Researcher: The target is a MaoC-like domain-containing protein.

Target sequence: MSKLKLKPSDWKDYIGKEIGISDWYEVTQEEITEYGKLIGDMQWIHTDPYRAKKESPYGTTIAHGNWLISIVVPKLLFPLYRPINTGMIINYGWNKIRFPAPAPVGKRIRSNMKVTDVREIGNDAYDVEYEMTINVEGESKPCCVASKITRYYPS

Starting minibinder: DKEYKFKFEFKDEDGDRWLILITIFLFEDDGENYMAIFIQIFIRNKDTGELTFYEFQFFFDLDQ

Co-folded model of the target and the binder:
């Protein structure tokens, strides 16, 4: 079955609608430690499982908040739809980012994508605002709620 | 399906650290061949440690 195909102008038909919900993605210590090295944030709450088990209020290492809005996002959301007649796609910014609960290493996460607004910006380009809520398997609180603005240019 | 990853790191003249990640993904969907290019740019402020993030995506139908 083909994925949902959207050209830039199609996004306006999805205001208020959910594009989909991602598959579960496992948060591994290897990935989080590699990310910490990459960005220069090696705080023990992310990178030291032994100490985190003993001393963290969460009882395990946790993902960096900025990993949740950057590295993992394409892995969760790219599979949900297929851009067509689309050239460049730009992360224009965020209106809101919150981390209500941790994303523990060893747990699985998944995200939805719900379109909240679409604005035409001229020359058949569109700003699409969407909310993503990243949930942790077995937990009632999300680990991230964010409102992101993505700019879609026609091809 | 094929995936190619590239990493570039450097410090700019202000001392901020740049990290540029490029992922090229070749795949088939519905009988057509596509290339997706993801560019992620992280900039860490030397003095504050604040992280700035930019993301660009390009999508090409290779059969067109």

Modeller: All the structures and binding outcomes here are computed predictions, and none is a laboratory measurement.

Researcher: Take Q40M+Q57N. Binder Gln40, on strand 3, grazes target Ser70, Ile71 and Pro74. Gln57, on strand 4, rests against target Ile89, and their backbones hydrogen-bond. What happens?

Modeller: Predicted binding is reduced, so the starting design remains the reference. The mutant has no reliable pose. Methionine removes a polar amide and asparagine shortens a side chain, but their effects cannot be separated here.

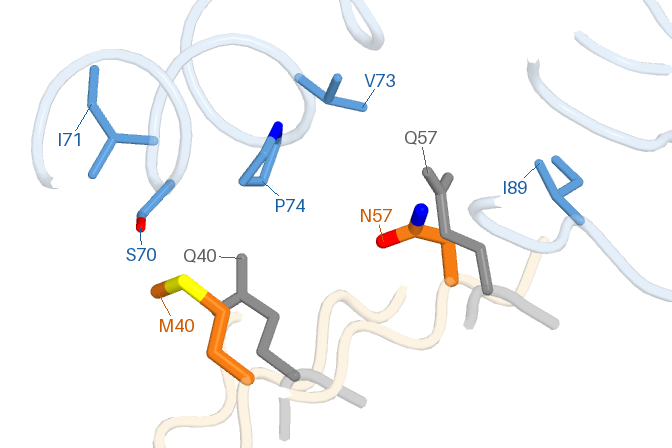
Q40M+Q57N near target Ser70, Ile71, Pro74 and Ile89, with old side chains gray, new ones orange and target residues blue. These views use one predicted model apiece and draw its polar contacts as dashes; the text counts only contacts that most of the models share.

Researcher: Binder Leu21, on strand 2, just reaches target Ile71. What does L21K do?

Modeller: It has a negative predicted effect, and the binder cannot be placed with confidence. A charge beside a nonpolar side chain may be costly, since lysine would give up water with little in return.

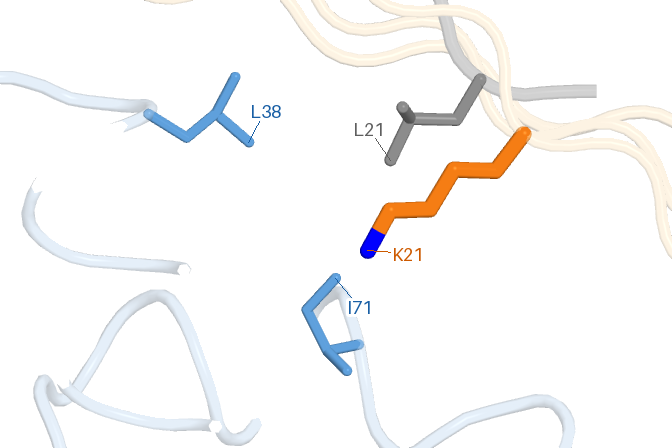
L21K beside target Leu38 and Ile71.

Researcher: In a binder loop, Asp30 hydrogen-bonds to target Ser2 and forms a salt bridge with target Lys5. Leu51, on binder strand 4, brushes target Ile39 and Asn66. How does D30E+L51Y fare?

Modeller: Predicted binding is reduced, and the docking is uncertain. Glutamate keeps the charge but moves it outward, while tyrosine needs more room than leucine. Either could disturb the fit.

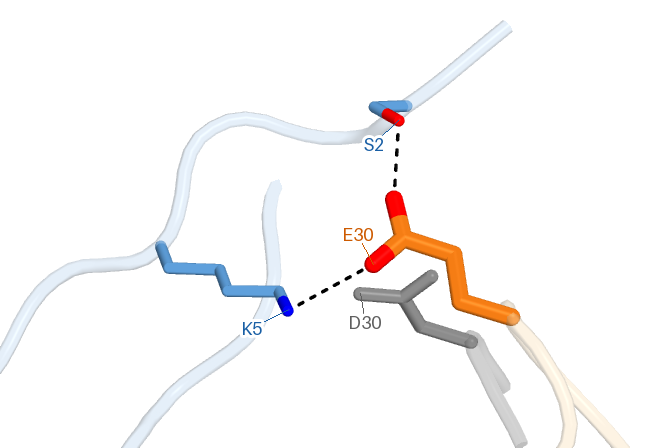
D30E with target Ser2 and Lys5.

Researcher: Phe53, on binder strand 4, lies against Ser70 in a target helix. What about F53T?

Modeller: The predicted effect is negative. No dependable pose emerges, but threonine is probably too small to cover the surface that the ring does.

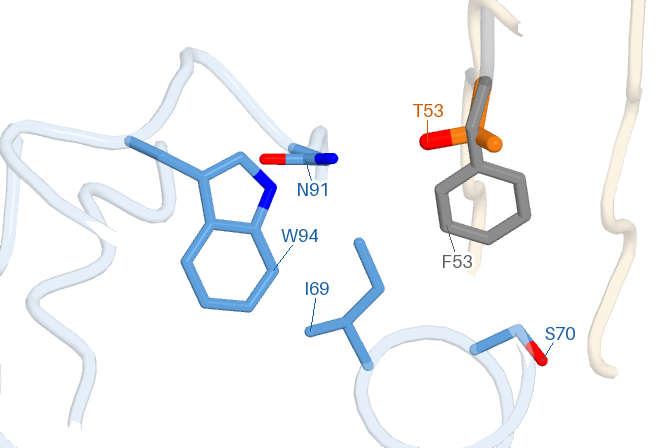
F53T among target Ile69, Ser70, Asn91 and Trp94.

Researcher: D29R reverses the charge of Asp29, on binder strand 2, which forms a salt bridge with target Arg82. What follows?

Modeller: Binding is predicted to be reduced, with no clear placement of the binder. The likely cause is that attraction to target Arg82 turns into repulsion, in a region that also holds target Lys3 and Lys5.

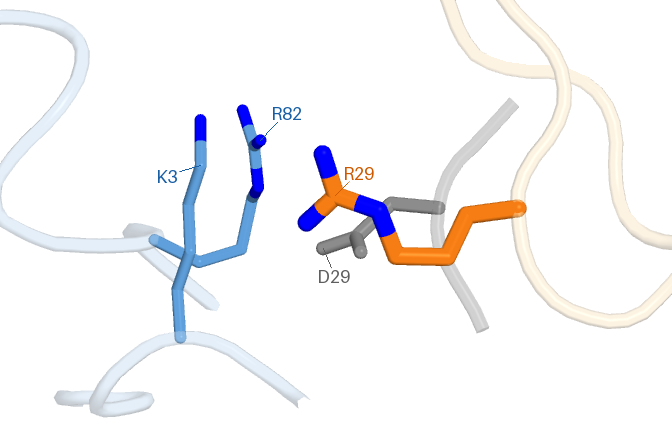
D29R, laid onto the earlier design's pose, near target Lys3 and Arg82.

Researcher: Phe25, on binder strand 2, contacts target Phe78, and binder Gln40 skims the target helix around Ser70. How does F25I+Q40V compare?

Modeller: Its predicted effect is negative, and its pose is unresolved. It gives up an aromatic partner for target Phe78 as well as a long polar side chain, and either loss might matter.

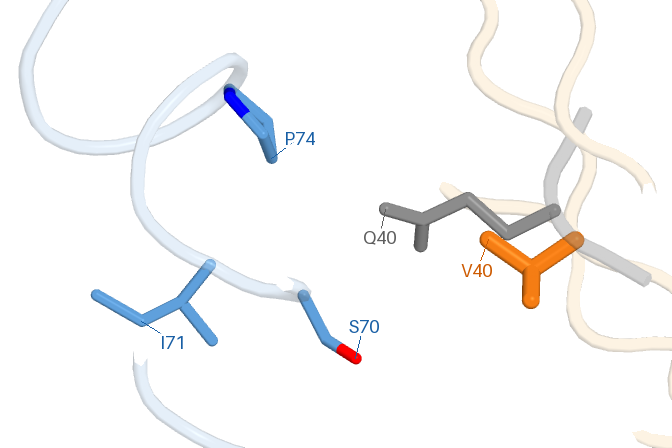
Q40V facing target Ser70, Ile71 and Pro74.

Researcher: Glu55, on binder strand 4, pairs its backbone with target Asn91 and its charge with target Lys148. What does E55W give?

Modeller: Reduced predicted binding, without a trustworthy pose. Tryptophan cannot form the salt bridge, and its bulk may also hinder the backbone pairing.

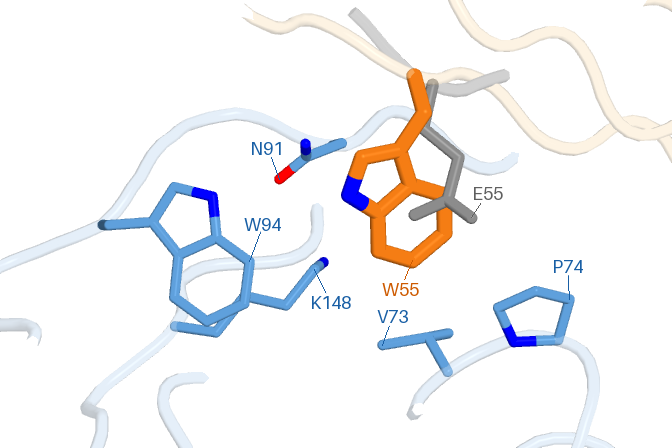
E55W near target Pro74, Asn91, Trp94 and Lys148.

Researcher: What about Q57M alone, where binder Gln57 meets target Ile89 through packing and backbone hydrogen bonding?

Modeller: Predicted binding is probably reduced, though there is some doubt. Methionine is similar in length and has the same backbone groups, so the missing amide may matter. There is no firm pose to confirm that.

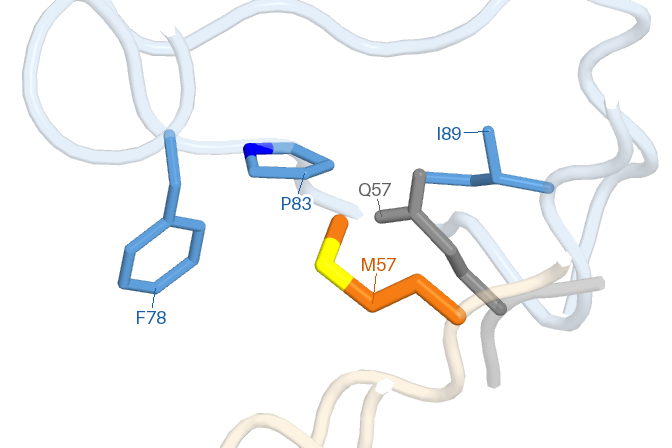
Q57M with target Phe78, Pro83 and Ile89.

Researcher: And Q57L, which puts a branched hydrocarbon in that glutamine's place beside target Ile89?

Modeller: The predicted effect is negative, and the binding geometry is uncertain. Taken with methionine and the paired asparagine edit, this suggests that glutamine's length and polar tip together suit the site, despite its nonpolar neighbor.

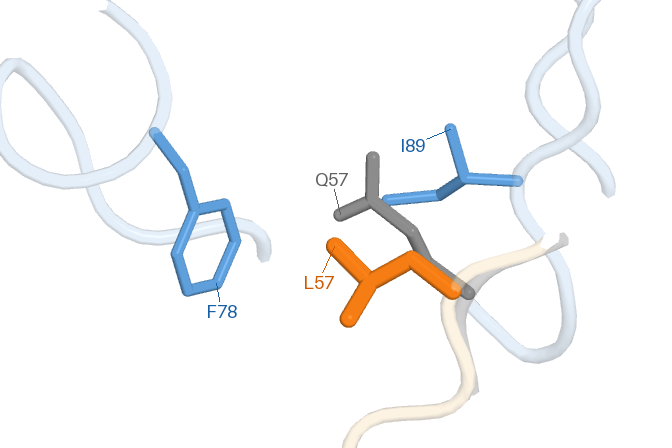
Q57L beside target Phe78 and Ile89.

Researcher: Q40N keeps the amide of binder Gln40, which lightly contacts target Ser70, Ile71 and Pro74, on a shorter chain. What is the result?

Modeller: Predicted binding is reduced, and no convincing pose appears. The amide may need glutamine's reach to find a partner on the target helix. That would also fit the paired methionine and valine edits, which remove it altogether.

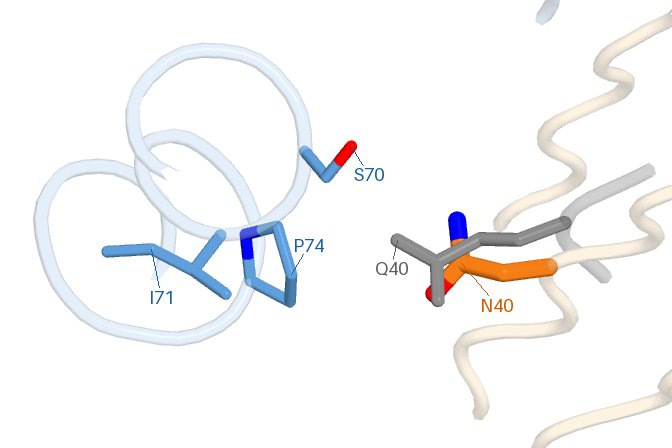
Q40N near target Ser70, Ile71 and Pro74.

Researcher: Phe59, on binder strand 4, sits against target Phe78, Arg82 and Pro83. What does adding a hydroxyl with F59Y do?

Modeller: Predicted binding is essentially unchanged, so the starting design is still the reference. Tyrosine keeps target Phe78 and Pro83 and trades Arg82 for Ile89. The two rings seem to do much the same job.

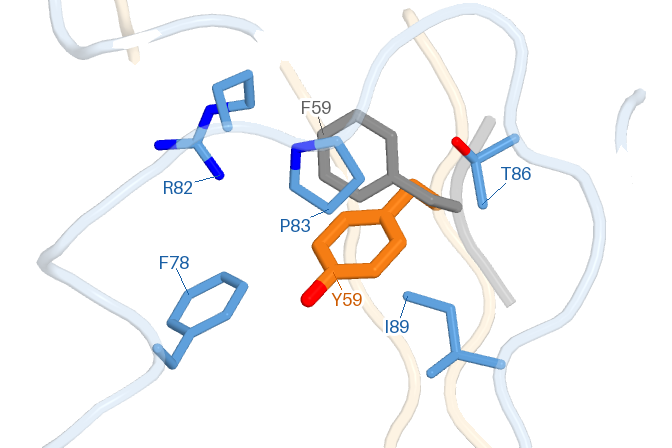
F59Y among target Phe78, Arg82, Pro83 and Ile89.

Researcher: Leu19, on binder strand 2, leans on Leu38 in a target helix. How does L19N fare?

Modeller: Predicted binding is improved, and this mutant becomes the reference. Asn19 still touches target Leu38 and now hydrogen-bonds to its backbone. Binder Leu21 and Phe42 also gain contact with that leucine, and binder Lys7 forms a salt bridge with target Glu34. A smaller, polar residue may let the sheet settle closer to the helix.

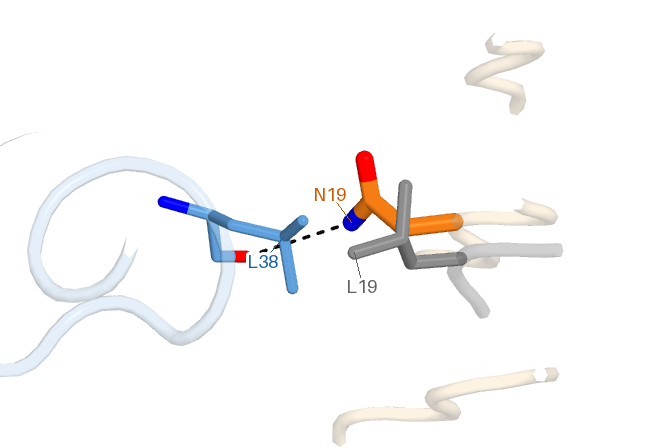
L19N beside target Leu38.

Researcher: Phe42, on binder strand 3, now nestles among target Tyr35, Leu38, Ile39, Ser70 and Ile71. What happens with F42L?

Modeller: The predicted effect is negative. Of those target partners, only Leu38 remains. Leucine is hydrophobic too, but apparently cannot span this largely nonpolar pocket as the ring does.

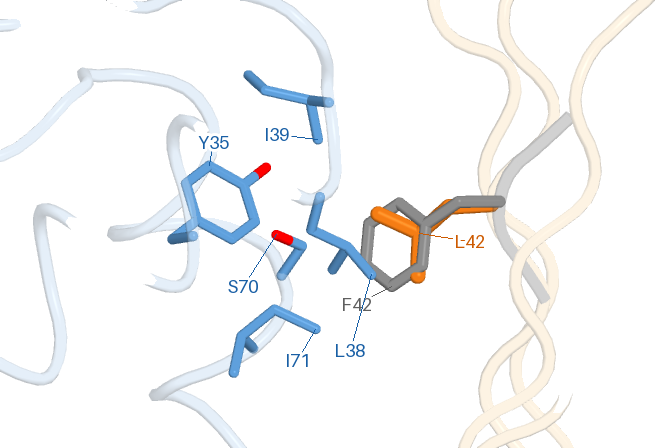
F42L among target Tyr35, Leu38, Ile39, Ser70 and Ile71.

Researcher: Binder Leu21 touches target Leu38, while binder Glu55 engages the backbone of target Asn91 and the charge of target Lys148. What about L21E+E55L?

Modeller: Predicted binding is greatly reduced, leaving no credible pose. One edit puts a charge by a hydrophobic patch and the other removes a salt bridge. Both are plausible costs, but their shares are unknown.

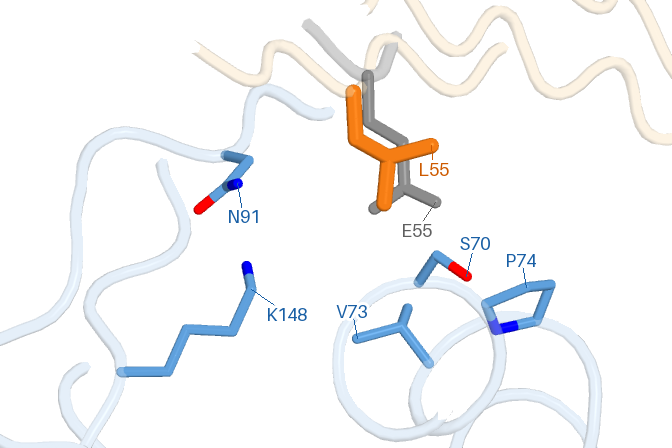
E55L near target Ser70, Pro74, Asn91 and Lys148.

Researcher: In this reference, binder Phe59 contacts target Phe78, Pro83 and Ile89, and its backbone bonds to that of target Gly87. What does F59K do?

Modeller: It has a strongly negative predicted effect, and the binder's position is uncertain. Lysine would bring a positive charge into nonpolar surroundings close to target Arg82, which may explain why it fares so differently from neutral tyrosine.

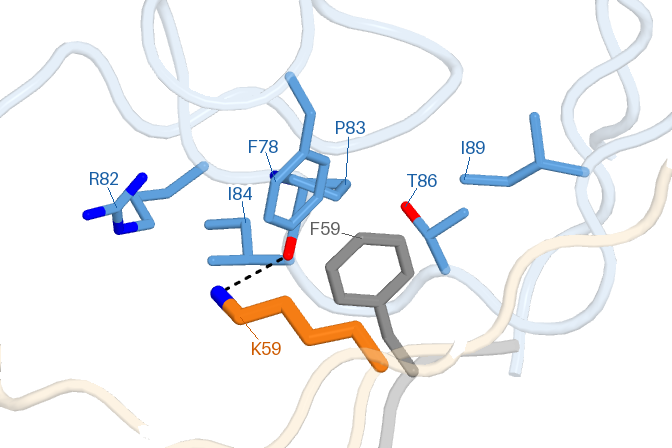
F59K with target Phe78, Arg82, Pro83 and Ile89.

Researcher: L21Y+F59Y puts tyrosines where binder Leu21 meets target Leu38 and binder Phe59 meets the patch around target Pro83. How does it compare?

Modeller: Predicted binding is sharply reduced, with no well-defined pose. F59Y alone is about neutral in the starting design, so crowding by Tyr21 is the likelier cause. That is tentative, because this mutant also carries Asn19.

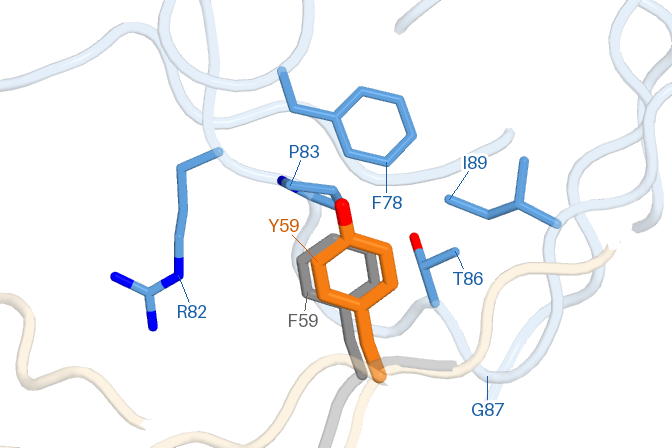
F59Y near target Phe78, Pro83, Gly87 and Ile89.

Researcher: F59S swaps the binder ring that touches target Phe78, Pro83 and Ile89 for a small polar side chain. What is the outcome?

Modeller: The predicted effect is positive, and F59S joins L19N in the reference. Ser59 keeps only the contact with target Pro83. Elsewhere, binder Glu3 gains a salt bridge with target Lys75, and binder Asp29 rests against target Lys3 and hydrogen-bonds to its backbone, while binder Phe27 leaves target Arg82. Removing the ring may let the binder shift toward these polar partners.

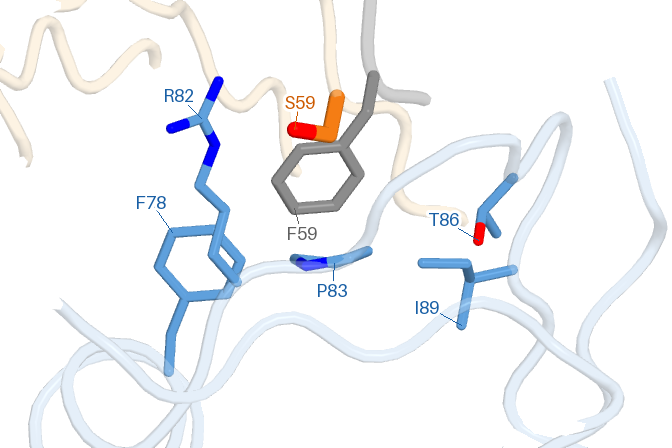
F59S among target Phe78, Arg82, Pro83 and Ile89.

Researcher: Binder Asn19 touches target Leu38 and bonds to its backbone, and Phe27, also on binder strand 2, lies against target Phe78. What does N19G+F27E give?

Modeller: Improved predicted binding, so both edits enter the reference. Gly19 hardly reaches target Leu38, while Glu27 still contacts target Phe78. Binder Glu9 meets target Leu38 as binder Leu21 leaves it, and binder Arg17 and Leu51 reach target Gly40 and Asn66, respectively. Glycine may allow a closer approach, and glutamate may suit the positive charges nearby, but neither edit can be credited alone.

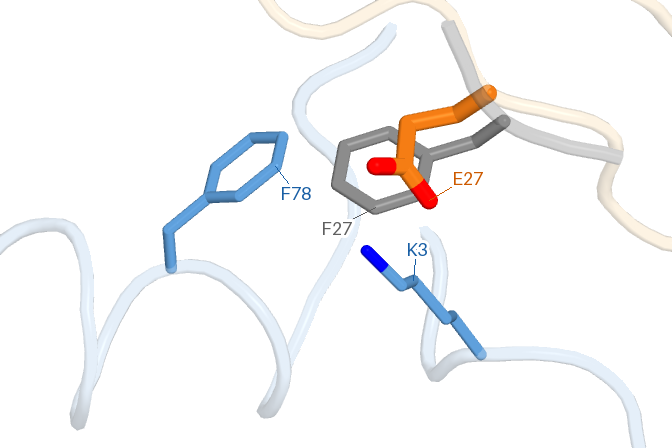
F27E beside target Lys3 and Phe78.

Researcher: With binder Gly19 only grazing target Leu38, what does G19I do?

Modeller: Predicted binding is greatly reduced, and the reference keeps glycine. Ile19 does press against target Leu38, but binder Glu9 loses that contact. The salt bridge from binder Lys7 to target Glu34 also goes, as does the hydrogen bond from binder Arg17 to the backbone of target Lys37. A bulky hydrocarbon here probably props the surfaces apart, consistent with asparagine outperforming leucine.

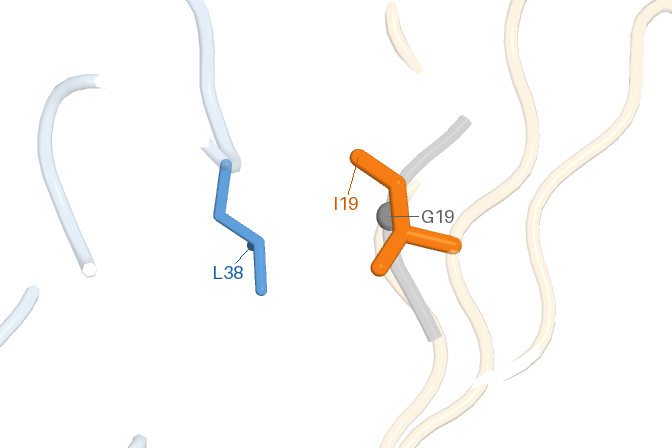
G19I beside target Leu38.

Researcher: Which design comes out best overall?

Modeller: The one carrying L19G+F27E+F59S relative to the start. Its predicted binding is greatly improved, and its interface is modelled with confidence.

Final sequence: DKEYKFKFEFKDEDGDRWGILITIFLEEDDGENYMAIFIQIFIRNKDTGELTFYEFQFSFDLDQ

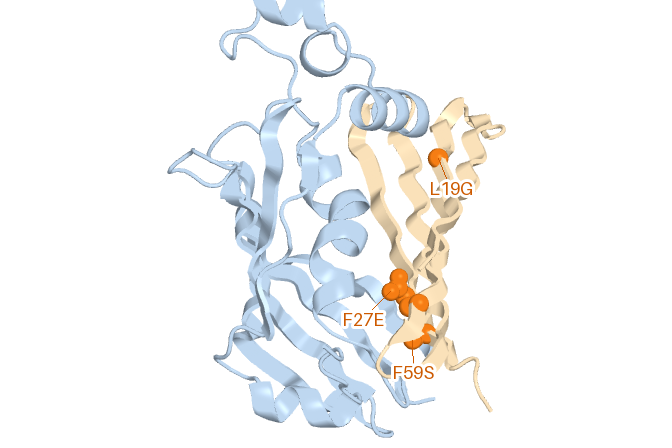
The whole final complex, with the target pale blue, the binder pale orange and side chains that differ from the start as orange spheres.

Researcher: What does this target want from a binder?

Modeller: The predictions favor a sheet whose edge pairs with a target strand, through the backbones of binder Glu55 and Gln57 against target Asn91 and Ile89. Glutamate at 55 also meets target Lys148, and glutamine is the preferred residue of those tried at 57.

Against the target helices, they favor aromatic rings: binder Phe42 in the pocket around target Tyr35 and Ile71, and binder Phe53 on target Ser70. Binder Phe25 and Phe38 cover target Pro74 and Phe78, though no mutant isolates their roles. Position 21 is best left as leucine, and 40 as glutamine, which in the final model hydrogen-bonds to the backbone of target Ser70.

The target's basic loops appear to suit acidic partners, with binder Asp29, Glu32 and Asp61 meeting target Arg82, and binder Asp30 and Glu32 meeting target Lys5. Small residues are favored at binder positions 19 and 59, where less direct contact seems to permit a better fit elsewhere. The predictions argue against hydrophobic bulk at 19, charge at 21, positive charge at 29 or 59, losing the acid at 55, and shrinking the rings at 42 or 53.